Side-Chain Changes in a Minibinder Against a Spongiibacter Dehydrogenase

The target is a dehydrogenase from Spongiibacter.

Target sequence: MNPRLDYFATLLDNLIDHCQKTLAGDPLHSQEAADGLMDTLRQCQSELQSGGDYPALGQQLIGTIVTHFPDIMPSVHRDLLWCFGGECLHFLGDEELERYQALEDRYFLDSPEQSTQAHDGNRYRDLRAQVFGMH

Starting binder sequence: SPAERETLEKIRELALEYVKKQVEAGDNMEQKNYHYNKYYFKALKAIRKYPEVEAPLLAFHNLLDRRFQARAAEGPVDVPEGERIYRRVLEEYQ

A model of the two together, with the target as the first chain:
């Protein structure tokens, strides 16, 4: 498993857990709608864990939440919006986008030798802390 | 207008670099998405620099993005094909 994708998968797991608890017995959403959302969440998790087409499916997922489950949007971690990309980026402010771009540049443009030597699954999280949590 | 012309040329440069990076990334979805987000973000910044023409330029960019994504689903897009797509969208915009 790619450690960076593993980090995003953890964030998506938290959203899945939140949705399971929130939609159970919720009178605002039909069981069929809730089941459909859970199926999409699990499909997106599968693509994320495999390094498949998680951006396209994630964008579809966010579109569904915005349209049919807007009460869930505050629980969507903003890192997931960057991870999925495309139209999801419209939810992020200009300063956030600059920080995400800086984080991604540091992660992807660093030497392959540094990435190999690090072997630490925390490299992405450490860089995020430097870019977002400075001082 | 000069602002519009400047921004359209900037989007062209960004789009062609993006196409080149997509070919280089191959099947690496993380690399493909990294360069797509970089291109998308830089294009949005360029468009938002000139509020007086932002609305039509956002429409242009959305159309261009849809055409690139549709074509990319059929296989890799090289730089010459990317240029052809850009020019066609520009003709429709004008």
């Amino acid at each position: 498993m790619n450690p960076r994708l593993d980090y995003f998968a953890t964030l998506l797991d938290n959203l899945i857990d939140h949705c399971q608890k929130t939609l159970a017995g919720d009178p605002l959403h039909s069981q069929e709608a809730a089941d459909g959302l859970m199926d999409t969440l699990r499909q997106c998790q599968s693509e994320l864990q495999s390094g498949g087409d998680y951006p396209a499916l994630g964008q579809q997922l966010i579109g569904t939440i915005v349209t049919h489950f807007p009460d869930i949007m505050p629980s969507v971690h903003r890192d997931l919006l960057w991870c999925f990309g495309g139209e999801c980026l419209h939810f992020l402010g200009d300063e956030e986008l600059e920080r995400y771009q800086a984080l991604e540049d540091r992660y992807f443009l660093d030497s392959p030798e540094q990435s190999t030597q690090a072997h630490d699954g925390n490299r992405y999280r450490d860089l995020r802390a430097q870019v977002f949590g400075m001082h | 207008s000069p602002a519009e012309r400047e921004t359209l040329e900037k989007i062209r440069e960004l789009a062609l670099e993006y196409v080149k990076k997509q070919v280089e990334a191959g099947d690496n979805m993380e690399q493909k998405n990294y360069h797509y987000n970089k291109y998308y973000f830089k294009a949005l910044k360029a468009i938002r620099k000139y509020p007086e023409v932002e609305a039509p330029l956002l429409a242009f960019h959305n159309l261009l993005d849809r055409r690139f994504q549709a074509r990319a689903a059929e296989g890799p897009v090289d730089v010459p094909e990317g240029e052809r797509i850009y020019r066609r969208v520009l003709e429709e915009y004008q």

All structures and binding outcomes here are computational predictions, and none comes from an assay.

1. Predicted binding for Gln94Leu seems level with that of the template, the best design so far, which here is the starting binder. Position 94 is the binder's last residue, and neither side chain keeps hold of the target. The change is not retained.

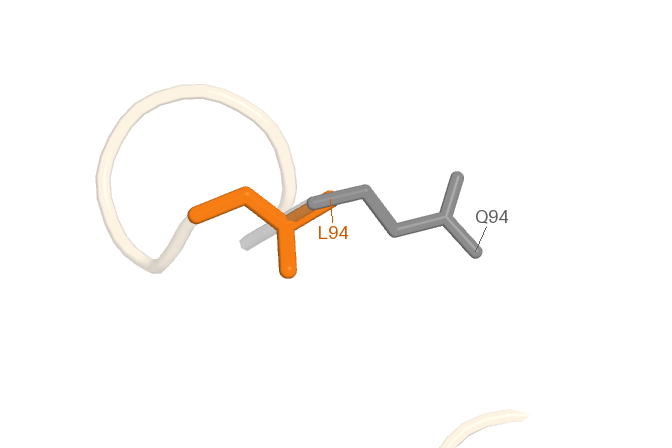
Gln94Leu, with no target residue near enough to draw; close-ups show old side chains in gray, new ones in orange and target residues in blue. Only one of the repeated predictions is pictured each time, with dashes for its possible hydrogen bonds; the description keeps to bonds found in a majority of the models.

2. With Glu30Trp and Tyr34Thr, both in helix 2, predicted binding deteriorates sharply. In the template, Glu30 forms a salt bridge with target Arg4 and a hydrogen bond with Asn2, while binder Tyr34 lies against target Glu104, Asp105 and Phe108. The candidate cannot be placed reliably on the target, so its contacts are unknown, and neither change can be blamed alone.

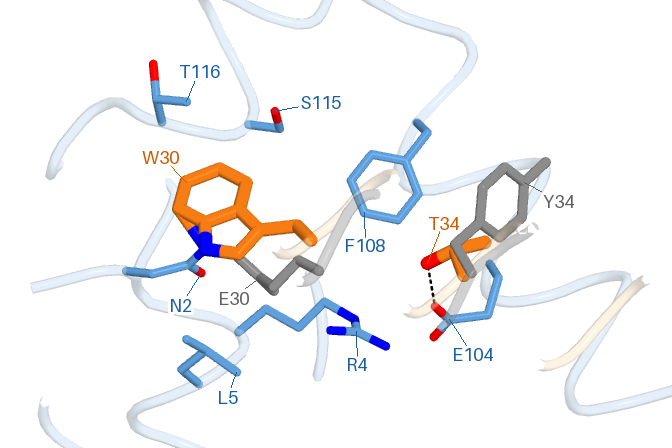
Glu30Trp and Tyr34Thr, with target Asn2, Arg4, Leu5, Glu104 and Phe108.

3. As a variant of the template, Glu30Arg is predicted to be a far weaker binder. Arginine still touches target Phe108 but loses the links to Asn2, Arg4 and Leu5. Placing a positive charge where an acid paired with the target's Arg4 probably turns attraction into repulsion.

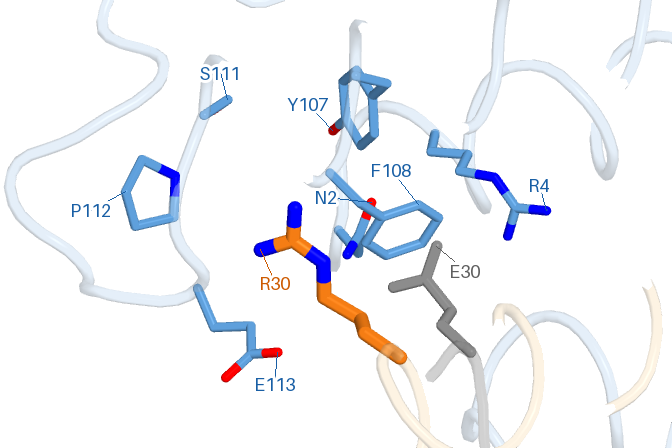
Glu30Arg, with target Asn2, Arg4, Tyr107 and Phe108.

4. With Lys38Arg and Tyr40Phe in helix 2, the binder is predicted to underperform the template by a wide margin. Arg38 preserves lysine's contact with target Gln101 and its salt bridge to Asp105. Phe40 still rests on target Gly86 and Leu89 but lacks the hydroxyl that bonds to His90. That bond is the only evident loss, although this pair does not isolate the cause.

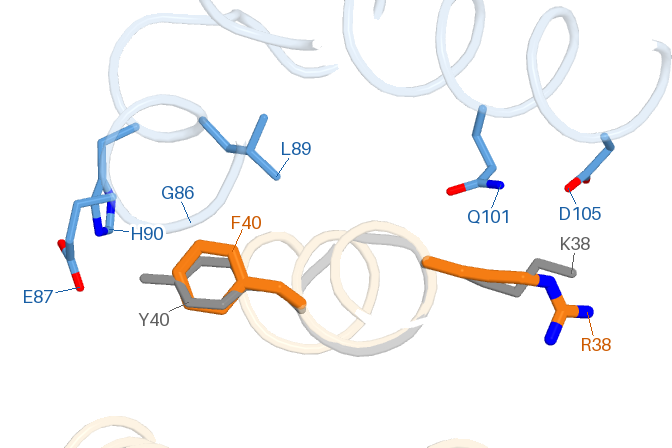
Lys38Arg and Tyr40Phe, with target Gly86, Leu89, His90, Gln101 and Asp105.

5. When Phe41Asn is introduced into helix 2, predicted binding improves. Phenylalanine lies across target Leu97, Glu98 and Gln101. Asparagine instead fits against target Trp82 and Leu97, and hydrogen-bonds to Gln101 and the Leu97 backbone. This partly polar site appears to suit a slimmer side chain better than a rigid ring. The candidate becomes the template.

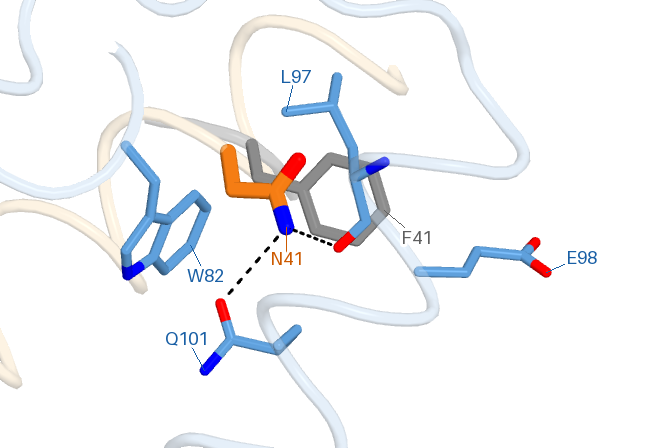
Phe41Asn, with target Trp82, Leu97, Glu98 and Gln101.

6. Computed binding strength for Tyr36Gln with Asn41Phe seems far lower than for the new template. In helix 2, Gln36 gives up tyrosine's contact with target Gly86. Phe41 forfeits the contact with target Trp82 and both of asparagine's hydrogen bonds. Undoing the previous gain probably accounts for part of the decline.

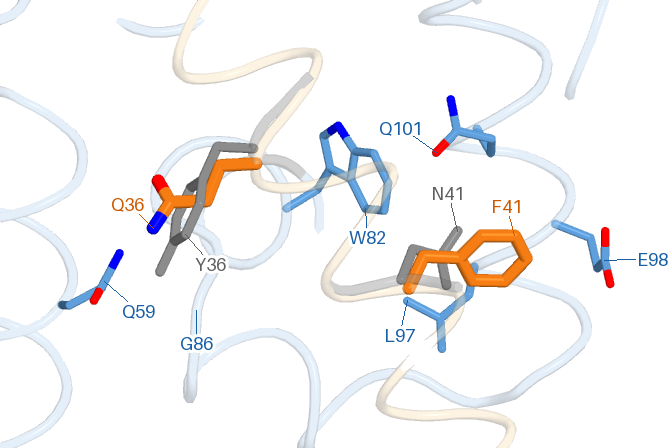
Tyr36Gln and Asn41Phe, with target Gln59, Trp82, Gly86, Leu97 and Gln101.

7. For Tyr34Met with Tyr40Lys, modelled binding deteriorates greatly relative to the template. Tyr34 covers target Glu104, Asp105, Phe108 and Leu109 and hydrogen-bonds to Asp105, whereas methionine reaches only Phe108. Lys40 stays against target Gly86 and Leu89 but loses His90. Two aromatic rings go at once, so their contributions cannot be separated.

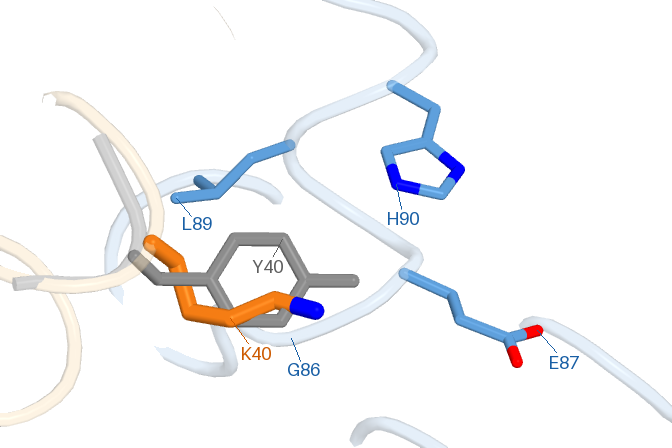
Tyr40Lys, with target Gly86, Glu87, Leu89 and His90.

8. The Arg88Glu variant is predicted to bind about as effectively as the template. Position 88 lies in helix 4, where neither residue makes lasting contact with the target, which probably explains why even a charge reversal is tolerated. The template keeps arginine.

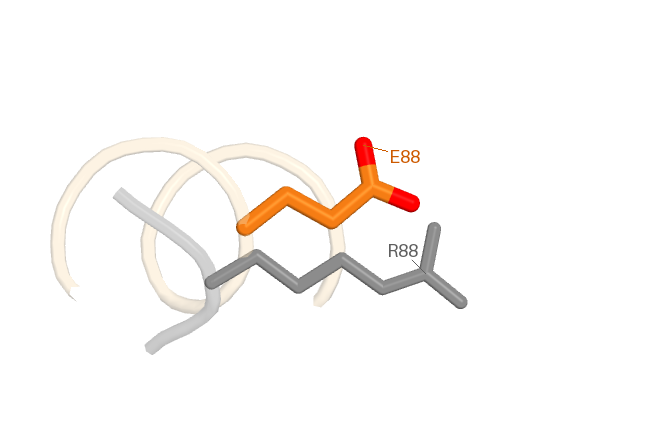
Arg88Glu, with no target residue near enough to draw.

9. With Asn33Ile and Asn41Met in place, the binder roughly matches the template in predicted binding. In helix 2, Ile33 trades a hydrogen bond to target Tyr54 for packing against Tyr54 and Pro55. Met41 loses asparagine's hydrogen bonds but touches target Trp82, Leu97 and Gln101. Packing may substitute for polar bonds at both sites, or one change may offset the other. Neither is kept.

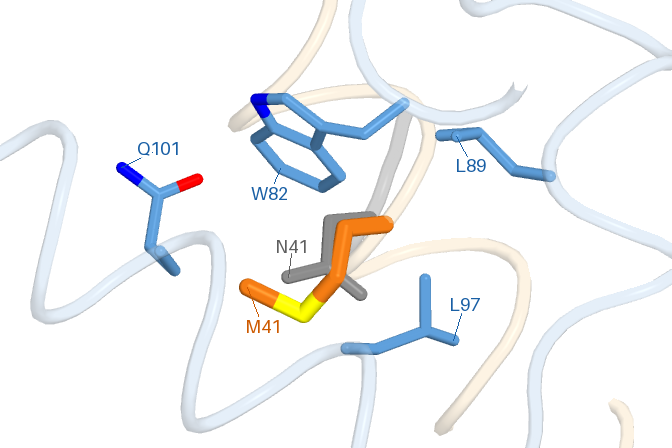
Asn41Met, with target Trp82, Leu89, Leu97 and Gln101.

10. When Tyr36Gln is introduced alone, predicted binding holds steady, and the template stands. Glutamine leaves target Gly86 and only grazes Pro55 and Gln59, so the tyrosine's contact seems dispensable. This points to Asn41Phe, alone or in combination, as the liability in candidate 6.

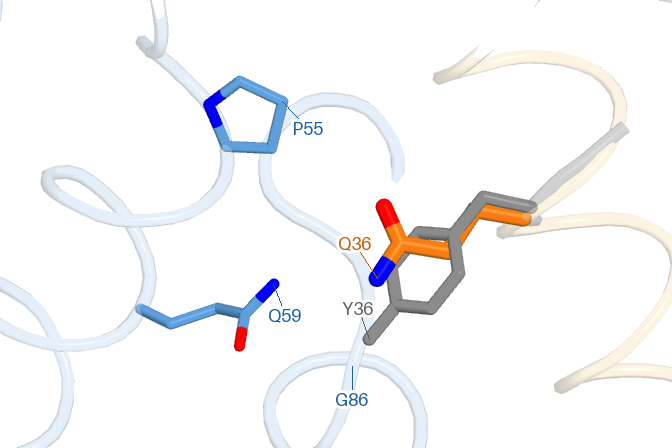
Tyr36Gln, with target Pro55, Gln59 and Gly86.

11. Predicted binding for Lys38Tyr with Arg48Pro seems much weaker than for the template. Tyr38 retains contact with target Gln101 but cannot form the salt bridge to Asp105. Pro48 loses arginine's salt bridge to target Asp94 and its hydrogen bonds to the backbone of His90 and Leu92. Proline also lacks a backbone amide hydrogen and may distort helix 2.

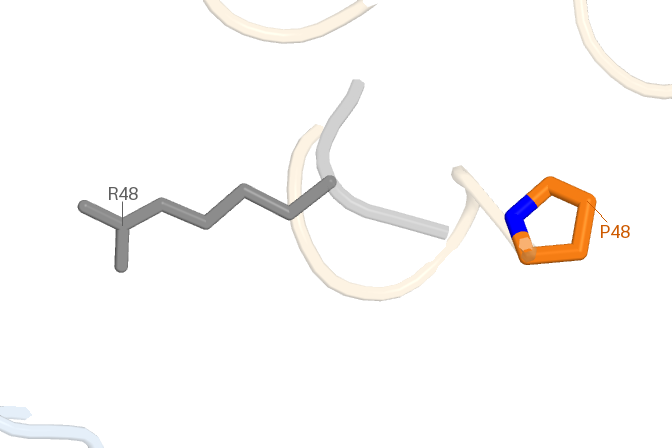
Arg48Pro, with the old binder laid onto the new pose and no target residue near enough to draw.

12. With Asn41Phe and Leu63Arg, computed binding deteriorates relative to the template. Phenylalanine again gives up target Trp82 and the hydrogen bonds to Leu97 and Gln101. Binder position 63, in helix 3, has no persistent target contact before or after, making the ring at 41 the likelier cause.

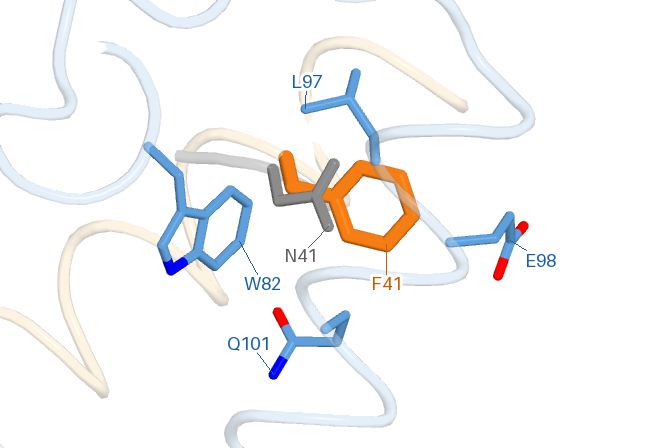
Asn41Phe, with target Trp82, Leu97, Glu98 and Gln101.

13. As a single change to the template, Tyr34Ala gives a far weaker predicted binder. Alanine touches target Phe108 but cannot reach Glu104, Asp105 or Leu109. Tyrosine seems to suit this stretch of target helix because its ring covers nonpolar surface while its hydroxyl bonds to Asp105. Its removal may also have hurt candidates 2 and 7.

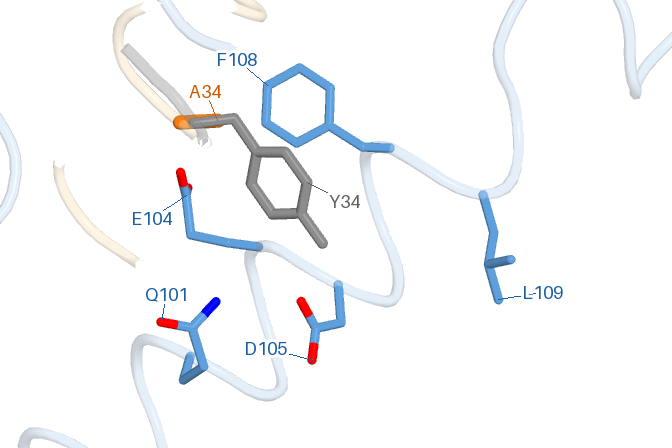
Tyr34Ala, with target Glu104, Asp105, Phe108 and Leu109.

14. Carrying Glu30Leu and Arg48Lys, the binder falls far short of the template in modelled binding. Leu30 still lies against target Leu5 and Phe108 but loses the salt bridge to Arg4 and a hydrogen bond to Tyr54. Lys48 pairs with target Asp94 but lacks arginine's bonds to the backbone of His90 and Leu92. Either set of lost polar contacts could be responsible.

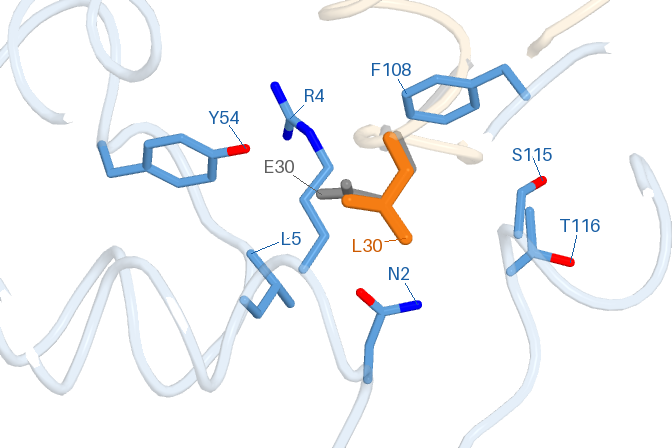
Glu30Leu, with target Asn2, Arg4, Leu5, Tyr54 and Phe108.

15. When Lys38Ser enters the template, computed binding holds steady. Serine gives up the salt bridge to target Asp105 and hydrogen-bonds to Gln101 instead. The bridge may contribute little, or the new bond may compensate for it. The change is not carried forward.

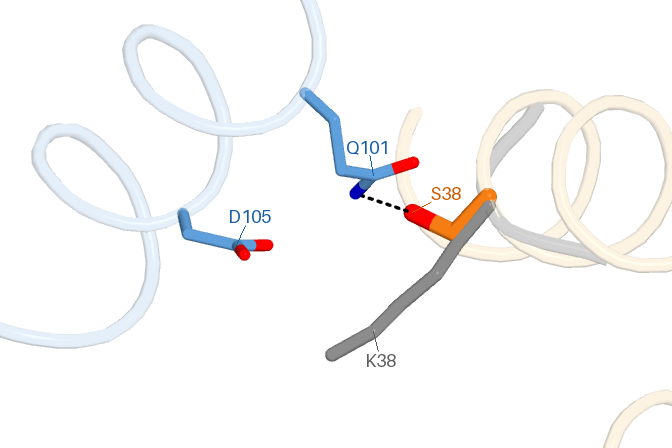
Lys38Ser, with target Gln101 and Asp105.

16. Predicted binding strength for Lys38Arg seems level with the template, which stays as it is. Arginine reproduces lysine's contacts with target Gln101 and Asp105. This tolerance suggests that Tyr40Phe drives the loss in candidate 4, although that comparison uses the earlier template.

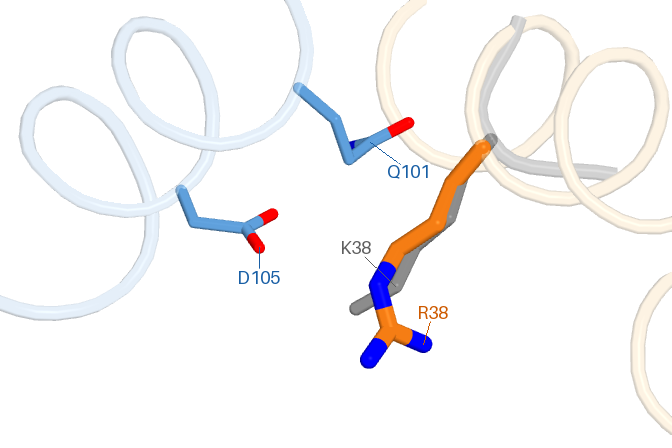
Lys38Arg, with target Gln101 and Asp105.

17. For Met29Pro with Tyr40Gly, predicted binding improves, and the candidate becomes the template. Met29 only brushes target Gly51 and Gly52, whereas proline settles against Gly51 and may suit this early part of helix 2. Gly40 abandons target Gly86 and His90 and scarcely reaches Leu89. Elsewhere, binder Glu30 and Asn33 gain contacts with target Arg4, perhaps through a small shift in seating. Neither change can be credited alone, and the contacts do not explain why glycine is accommodated at 40 when candidates with phenylalanine or lysine fare badly.

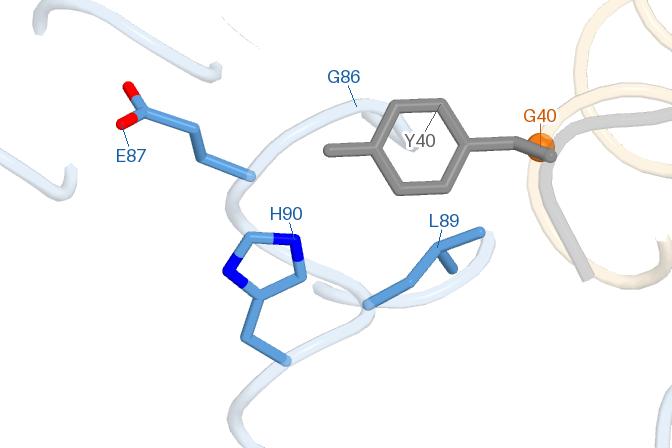
Tyr40Gly, with target Gly86, Glu87, Leu89 and His90.

18. The variant with Leu44Pro and Arg48Trp is predicted to be a much weaker binder than the new template. Leu44 normally rests on target Leu89, His90 and Leu97, while binder Arg48 pairs with target Asp94. No dependable bound arrangement emerges for the candidate. Proline may disrupt helix 2, and tryptophan cannot supply arginine's charge.

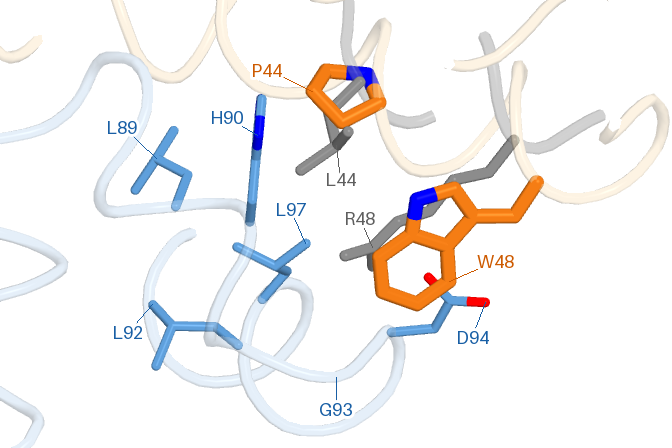
Leu44Pro and Arg48Trp laid onto the earlier design's pose, with target Leu89, His90, Leu92, Asp94 and Leu97.

19. With Pro29Ile and Asn33Gln in place, the binder is predicted to underperform the template greatly. Ile29 moves from target Gly51 to Gly52, Tyr54 and Pro55. Asn33 hydrogen-bonds to target Arg4, Tyr54 and the Cys83 backbone, whereas the longer glutamine touches Pro55 and bonds to the Phe84 backbone. Binder Glu30 also loses packing against target Asn2 and Arg4, suggesting that the pair unsettles this end of the interface.

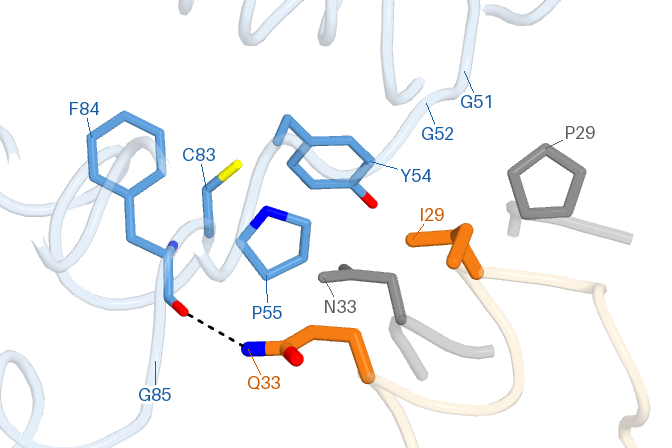
Pro29Ile and Asn33Gln, with target Gly51, Gly52, Tyr54, Pro55, Cys83 and Phe84.

The best design overall is candidate 17, which carries Met29Pro, Tyr40Gly and Phe41Asn. It is predicted to bind far better than the starting binder, and its interface is modelled with confidence.

Final binder sequence: SPAERETLEKIRELALEYVKKQVEAGDNPEQKNYHYNKYGNKALKAIRKYPEVEAPLLAFHNLLDRRFQARAAEGPVDVPEGERIYRRVLEEYQ

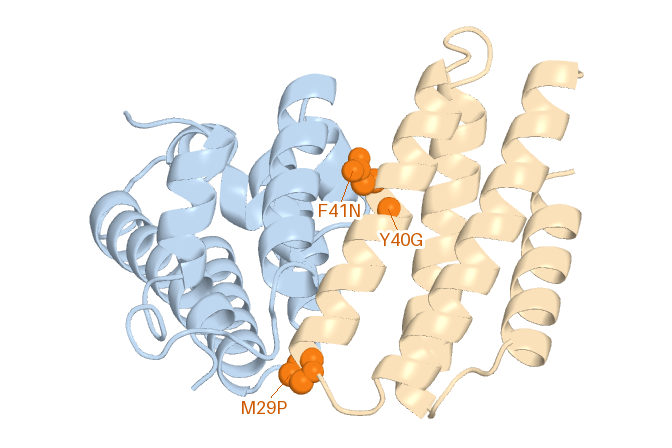
The final complex, with the target in pale blue, the binder in pale orange and side chains that differ from the start as orange spheres.

The predictions favor a binder that meets this target mainly through helix 2. The clearest preferences are for glutamate at 30, facing target Arg4, and tyrosine at 34, spanning the target helix from Glu104 to Leu109. At 41 they favor a slim side chain that reaches target Trp82, such as asparagine or possibly methionine. Evidence from paired changes supports proline at 29 together with glycine at 40, a short hydrogen-bonding amide at 33, hydrophobic leucine at 44, and arginine at 48 to engage target Asp94 and the nearby backbone. Binder Asn37 bonds to the backbone of target Trp82, and helix 3 contacts target Ala56, Gln59, Glu87 and His90, but these interactions are not directly tested.

Binder positions 36, 38, 88 and 94 tolerate the single changes tried. The predictions argue against a positive charge at 30, loss of the tyrosine at 34 and phenylalanine at 41. Less certainly, they disfavor phenylalanine or lysine at 40 and proline at 44 or 48.